# Editing a minibinder against a putative transcriptional regulator

The target is a putative transcriptional regulator from Oscillatoria acuminata, possibly a single domain of it.

Target sequence: MSSVSAAVAPMIVWRLKIMMAIKDINSRELAEITGLAYGTITKLRTQDPSRIDVGTLNLLCMALDCTPGDLLEFVPDEN

Starting binder: MKLSKKAKKLKKKLIKKGVDENDVDAVISEFADYGPEEGIYAAKQMFPDNYEKNEDLAEEFLEALAEQ

The two are predicted to dock like this:
């Protein structure tokens, strides 16, 4: 059981790059499967978004056969 | 991917020509993770139309990446 303390800042980890590597799907393929623009995929893969549309998240989860928790991980303990 | 001095200079030139820095960084990542073919494809997709008239700079940048 993990708890967040006042000494540890919350962190959301964006895992798209990791999941693409696990599933062996590159940026071109993911864009084709999701119908999202290639540039949208490449920027999401290489940079942490400050916001993410639920619709975009839905398309990514379907394409990668994963859940939102696979793409967004809360890591409250940074040691 | 760490950028050589030459690649850093060319990245700054691309930004001055109006290419968004995030787009340049994405191209670098595609090149580093998937190789030159995917890097070239990324550059063609992500650099703006008015920049395509200056293809020599984009090619110089990709060549600098290939050299490191």
């Amino acid at each position: 059981m993990s708890s967040v303390s006042a000494a540890v800042a919350p962190m959301i980890v964006w895992r798209l790059k990791i999941m693409m590597a696990i599933k062996d799907i590159n940026s071109r393929e993911l864009a084709e499967i999701t119908g999202l623009a290639y540039g949208t995929i490449t920027k999401l893969r290489t940079q942490d978004p400050s916001r993410i549309d639920v619709g975009t998240l839905n398309l990514l989860c379907m394409a990668l056969d994963c859940t939102p928790g696979d793409l967004l991980e809360f890591v409250p303990d940074e040691n | 991917m760490k950028l050589s001095k030459k690649a850093k200079k060319l990245k700054k030139k691309l930004i001055k020509k109006g290419v968004d820095e995030n787009d340049v960084d994405a191209v670098i990542s595609e090149f580093a993770d998937y190789g030159p073919e995917e890097g070239i494809y990324a550059a063609k997709q992500m650099f703006p139309d008015n920049y395509e008239k200056n293809e020599d700079l984009a090619e110089e940048f990709l060549e600098a990446l290939a050299e490191q």

None of these binders has been made or assayed; all structures and binding outcomes are computed predictions.

## Asp20→Leu, Ser29→Asp and Tyr41→Glu

In the starting binder, our first working design, loop residue Asp20 has no steady target contact. Ser29 in helix 2 hydrogen-bonds to target Arg45 and touches Thr46, while Tyr41 in helix 3 lies against target Arg28 and Tyr38. Would these edits make the predicted complex more or less stable?

Much less stable. No reliable binding position emerges. Losing the ring at 41 may contribute, but no edit is isolated.

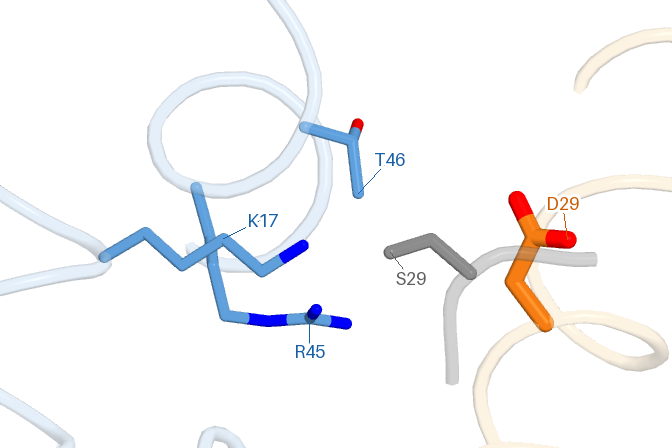
Ser29→Asp beside target Lys17, Arg45 and Thr46, with the old side chain gray, the new orange and the target's residues blue. Only one of the repeated predictions is pictured each time, with dashes for its possible hydrogen bonds; the text counts only contacts that most of the models share.

## Ser29→His, Tyr34→Gln and Ala42→Leu

Binder Ser29 and Tyr34 both meet target Arg45, Tyr34 also touches target Asn26, and Ala42 rests on target Tyr38. Do these edits leave predicted binding unchanged?

No, it falls sharply. The model cannot place the binder confidently, so crowding at 29 or 42 and lost packing at 34 are only possibilities.

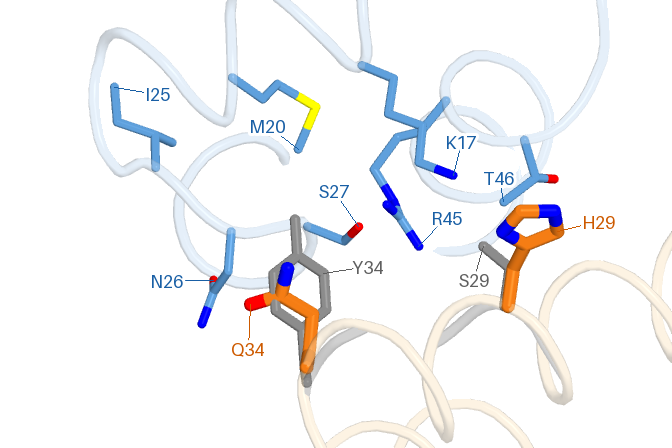
Tyr34→Gln and Ser29→His, overlaid on the earlier pose, near target Asn26, Arg45 and Thr46.

## Glu30→Asn and Glu38→Ser

Binder Glu30 forms a salt bridge with target Arg45, hydrogen-bonds to target Ser27 and Tyr38, and touches Thr42. Binder Glu38 pairs with target Arg28. Are the edits predicted to be affinity-enhancing, affinity-reducing or affinity-neutral?

Strongly affinity-reducing. No dependable complex results, plausibly because both target arginines lose an acidic partner.

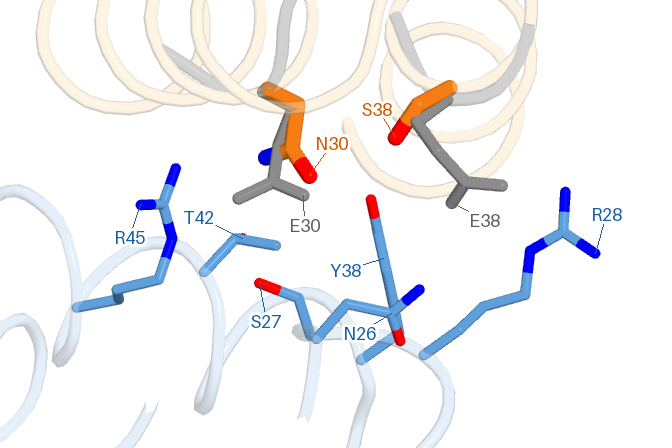
Glu30→Asn and Glu38→Ser, overlaid on the earlier pose, near target Arg28 and Arg45.

## Glu30→Phe and Glu38→Leu

The same partners of target Arg45 and Arg28 now become hydrophobic. Does that make a better predicted binder?

No, a far worse one. Its placement is uncertain, and nonpolar bulk apparently cannot replace this pair of charges.

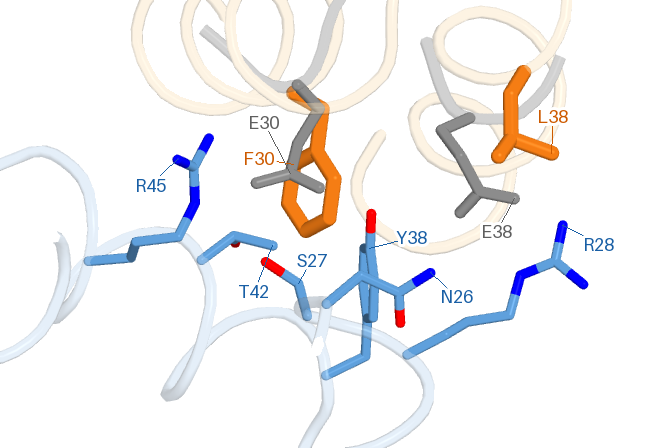
Glu30→Phe and Glu38→Leu, overlaid on the earlier pose, near target Arg28 and Arg45.

## Tyr34→Phe

Binder Tyr34, in helix 2, leans on target Asn26 and Arg45. Does removing its hydroxyl give better predicted affinity than the working design has?

No, about equal affinity, and the edit is set aside. Phenylalanine keeps both contacts, suggesting that the ring does the work.

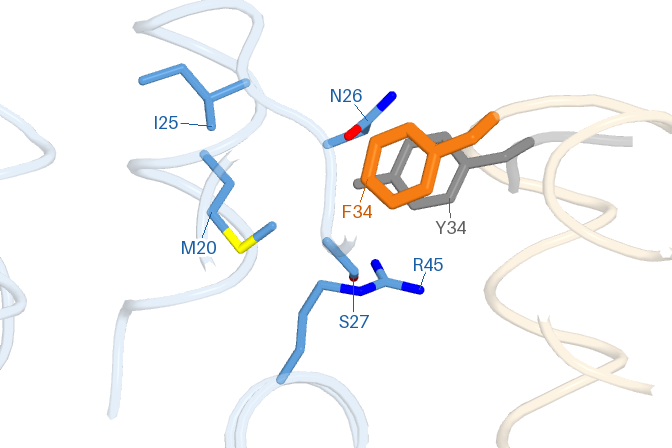
Tyr34→Phe beside target Met20, Asn26 and Arg45.

## Gln45→Val

Binder Gln45, in helix 3, touches target Tyr38. How should the valine variant rank against the working design in predicted binding?

Above it, so Val45 is carried forward. It touches the same tyrosine, and a compact nonpolar side chain probably suits that ring better than a flexible amide does.

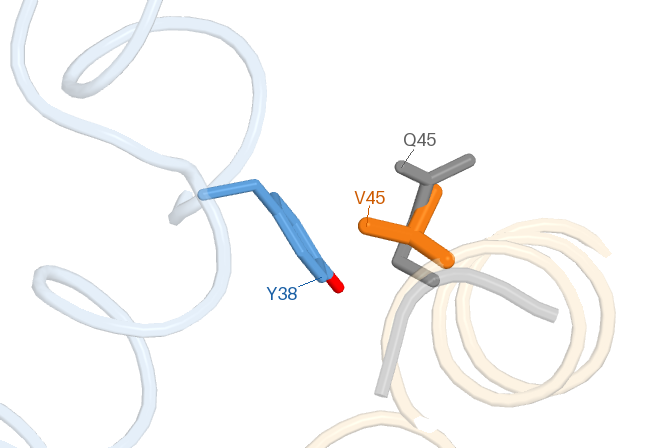
Gln45→Val beside target Tyr38.

## Tyr34→Phe, Met46→Leu and Glu55→Lys

Binder Tyr34 contacts target Asn26 and Arg45, and Met46 in helix 3 spans target Tyr38, Gly39 and Lys43. Glu55 in binder helix 5 has no lasting contact. Would these edits make the modelled complex more or less stable?

More stable, and all three join the working design. Phe34 keeps its partners, Leu46 touches only target Tyr38, and Lys55 stays unengaged. Binder Asp23 loses its salt bridge to target Lys43, and Ser29 its packing against target Thr46. These contacts do not explain the gain.

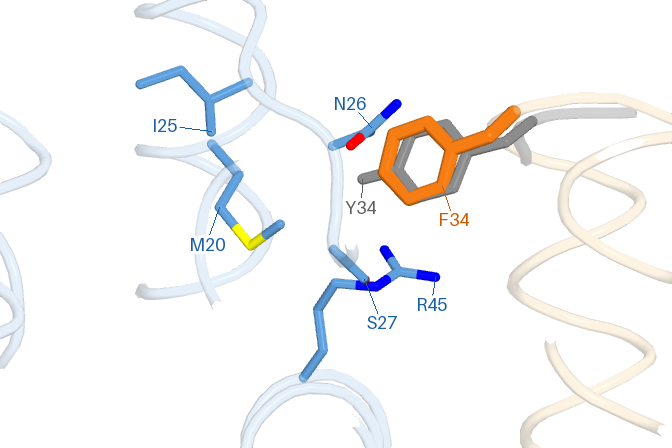
Tyr34→Phe beside target Met20, Asn26 and Arg45.

## Asn22→Asp, Glu38→Lys and Tyr41→Glu

Binder Asn22 touches target Gln47, Glu38 pairs with target Arg28, and Tyr41 covers target Arg28 and Tyr38. Is predicted binding unchanged by these edits?

No, it drops steeply. There is no trustworthy pose to inspect, but repulsion between Lys38 and target Arg28 and the missing ring are both plausible causes.

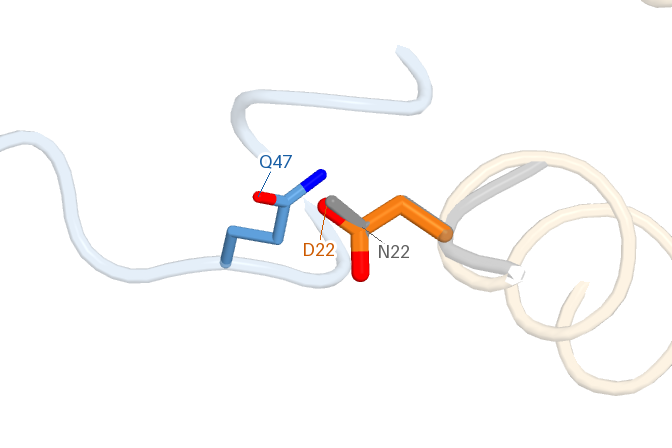
Asn22→Asp, overlaid on the earlier pose, near target Gln47.

## Asp33→Glu and Phe34→His

In binder helix 2, Asp33 forms a salt bridge with target Arg45, while Phe34 rests against that arginine and target Asn26. Should these edits be expected to enhance affinity, reduce it or be neutral?

They reduce predicted affinity greatly. Glu33 pairs with target Lys17 instead, His34 retains only target Asn26, and Glu30 loses its hydrogen bond to target Tyr38. Both edited positions let go of Arg45, which may explain the loss.

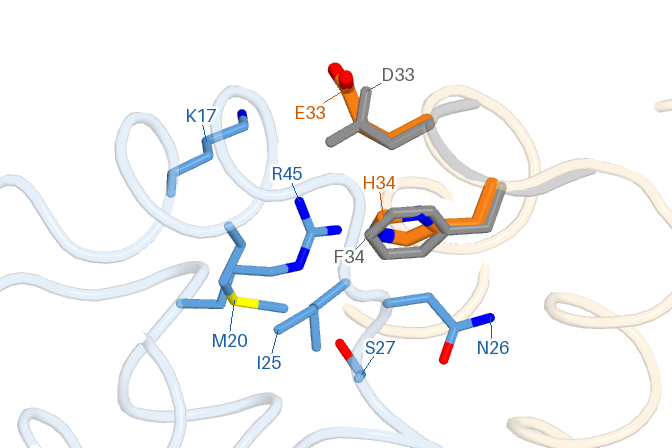
Phe34→His and Asp33→Glu beside target Lys17, Asn26 and Arg45.

## Glu38→Trp

Binder Glu38, in helix 3, offers its charge to target Arg28. Does tryptophan make a better binder in the model?

No, a worse one. The ring lies against Arg28, but that packing seems to be worth less than the salt bridge.

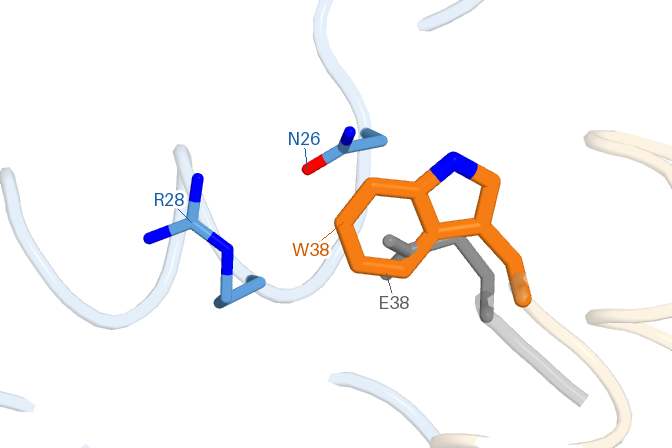
Glu38→Trp beside target Asn26 and Arg28.

## Ser29→Asp and Tyr41→Phe

Binder Ser29 hydrogen-bonds to target Arg45, and Tyr41 contacts target Arg28 and Tyr38. Do these edits give better predicted affinity than the working design has?

Yes, better affinity, and both are kept. Asp29 forms a salt bridge with target Lys17 and a hydrogen bond with target Thr46. Phe41 preserves the ring's contacts, while Glu30 loses its hydrogen bond to target Tyr38. The new charge pair may help, though neither edit is tested alone. Asp29 also appears in the first trial, whose loss now looks more attributable to the accompanying edits.

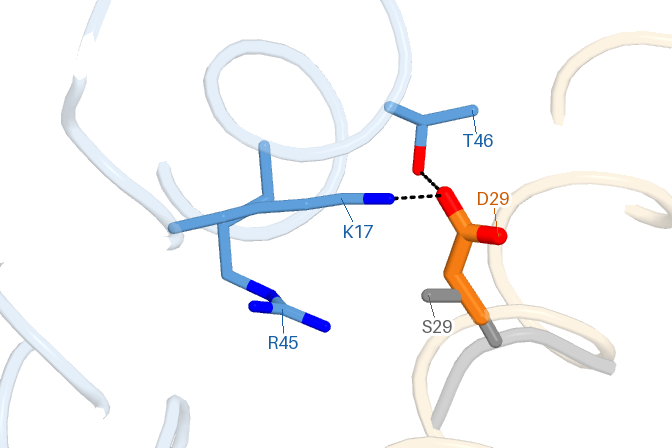
Ser29→Asp beside target Lys17, Arg45 and Thr46.

## Ala26→Phe and Glu38→Asn

Binder Ala26, in helix 2, just grazes target Thr42 and Thr46, while Glu38 pairs with target Arg28. Where should this variant rank in predicted binding?

Far below the working design. No convincing complex forms. Phenylalanine may not fit at 26, and asparagine cannot make the salt bridge.

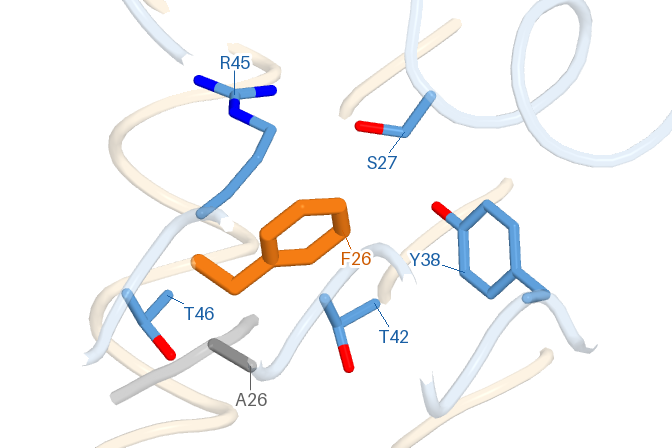
Ala26→Phe, overlaid on the earlier pose, near target Thr42 and Thr46.

## Asp29→Gln and Glu30→Asp

Binder Asp29 engages target Lys17 and Thr46, and Glu30 reaches target Ser27, Thr42 and Arg45. With these edits, would the computed complex be more or less stable?

Far less stable. Gln29 merely touches target Thr46. Asp30 keeps target Arg45 and hydrogen-bonds to target Tyr38, but loses Ser27 and Thr42. Binder Asp33 picks up target Lys17, while Phe34 loses a contact it has acquired with target Met20. Charge at 29 and reach at 30 may both matter.

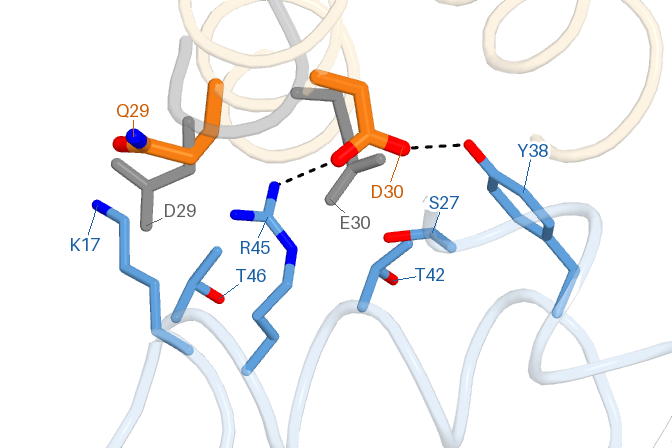
Glu30→Asp and Asp29→Gln beside target Lys17, Ser27, Arg45 and Thr46.

## Phe41→Ile

Binder Phe41 sits against target Arg28 and Tyr38. Does isoleucine leave predicted binding unchanged?

No, it goes down. Ile41 keeps Arg28 but loses Tyr38, and a new hydrogen bond from binder Asn22 to target Gln47 does not compensate. Spanning both residues seems to take a ring's reach.

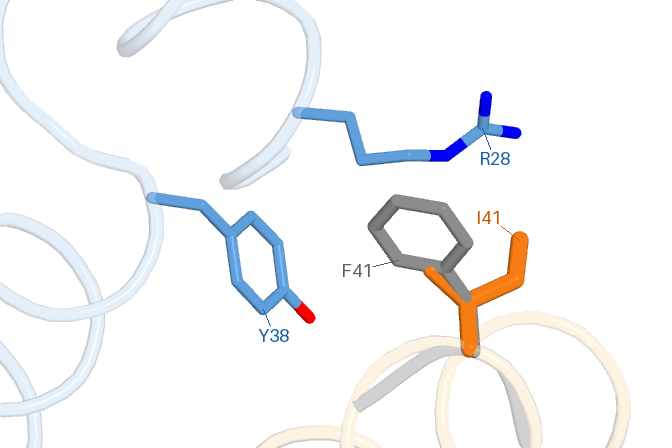
Phe41→Ile beside target Arg28 and Tyr38.

## Asp29→Asn and Phe34→Ile

Binder Asp29 holds target Lys17 and Thr46, and Phe34 nestles against target Met20, Asn26 and Arg45. Is the predicted effect on affinity enhancing, reducing or neutral?

Heavily reducing. The binder finds no clear position, which could reflect the lost charge, the lost ring or both.

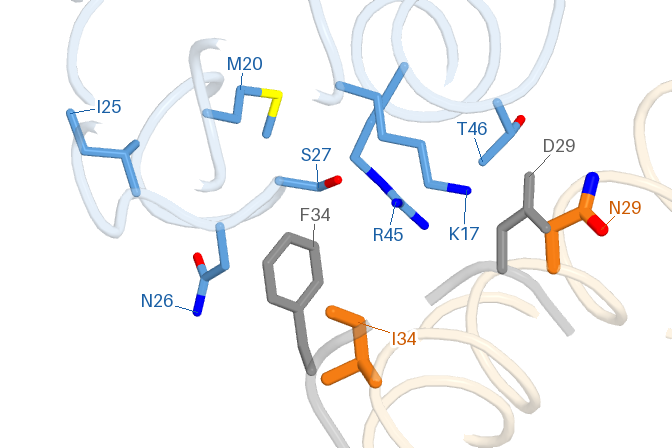
Phe34→Ile and Asp29→Asn, overlaid on the earlier pose, near target Lys17, Met20 and Arg45.

## Phe34→Ala and Phe41→Thr

These binder rings cover separate target patches, Phe34 around Arg45 and Phe41 at Arg28 and Tyr38. Do smaller side chains make a better predicted binder?

No, a much worse one. The modelled pose is unreliable, probably because too much packing surface is gone.

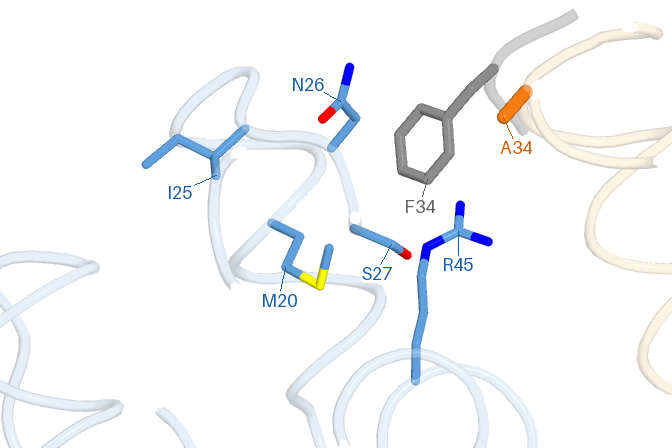
Phe34→Ala, overlaid on the earlier pose, near target Met20, Asn26 and Arg45.

## Phe41→Pro

Binder Phe41 reaches target Arg28 and Tyr38 from helix 3. Does proline improve on the working design's predicted affinity?

No, affinity is far poorer, with no credible pose. Proline removes the aromatic ring and, lacking a backbone amide hydrogen, probably disturbs the helix too.

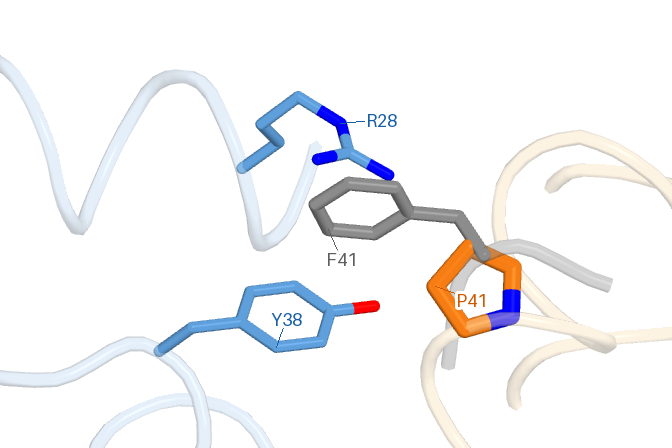
Phe41→Pro beside target Arg28 and Tyr38.

## Glu30→Met

Binder Glu30 links target Ser27, Thr42 and Arg45. How should methionine rank against the working design in predicted binding?

Far below it, and the binder's placement is unresolved. Methionine has similar length but no charge, suggesting that the carboxylate is crucial.

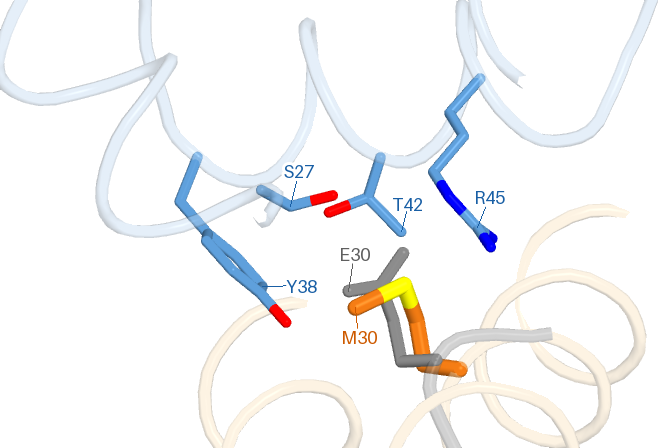
Glu30→Met beside target Ser27, Thr42 and Arg45.

## Asp33→Lys

Binder Asp33 pairs with target Arg45. Would lysine make the predicted complex more or less stable?

Much less stable. The salt bridge disappears and Lys33 sits near target Lys17, where like charges probably repel. Binder Asp29 trades its hydrogen bond to target Thr46 for simple contact, and Phe34 loses target Met20.

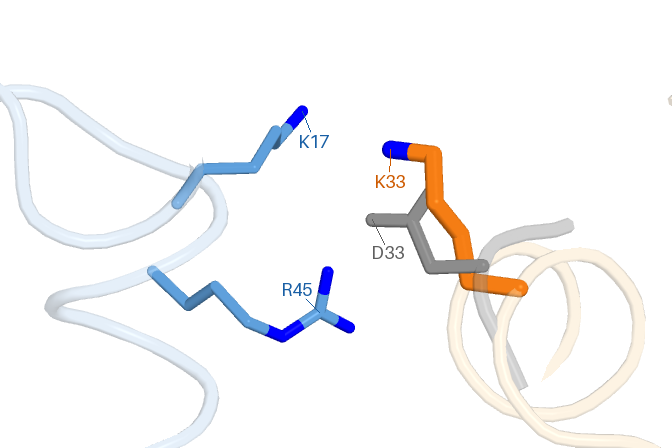
Asp33→Lys beside target Lys17 and Arg45.

## What this target wants from a binder

The best design carries Ser29→Asp, Tyr34→Phe, Tyr41→Phe, Gln45→Val, Met46→Leu and Glu55→Lys. It is predicted to bind far better than the start, with a confidently modelled interface.

Final binder: MKLSKKAKKLKKKLIKKGVDENDVDAVIDEFADFGPEEGIFAAKVLFPDNYEKNKDLAEEFLEALAEQ

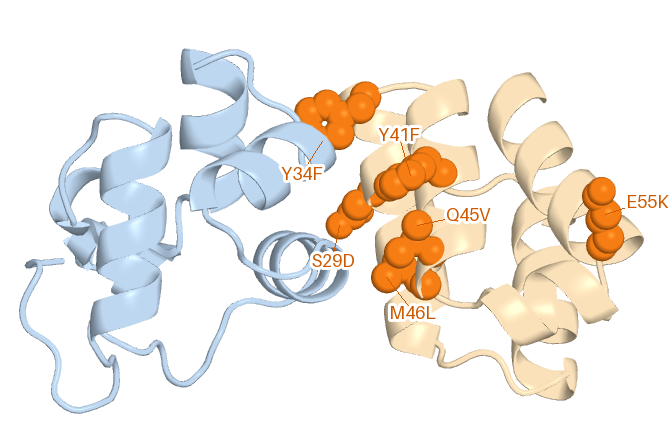
The final complex, with the target pale blue, the binder pale orange and side chains that differ from the start as orange spheres.

The predictions favor acids facing the target's basic residues: binder Asp29 for Lys17, Glu30 and Asp33 for Arg45, and Glu38 for Arg28. Length may matter as well as charge, although the swaps between aspartate and glutamate come only alongside other edits.

They also favor phenyl rings at binder positions 34, against target Met20, Asn26 and Arg45, and 41, against target Arg28 and Tyr38. Neither appears to need a hydroxyl. Modest nonpolar side chains, binder Ala42, Val45 and Leu46, complete the packing around target Tyr38.

The predictions disfavor neutralizing or reversing the acids, replacing the rings with smaller side chains, and putting proline at 41. Added bulk at binder positions 26 and 42 is also suspect, though neither is changed alone.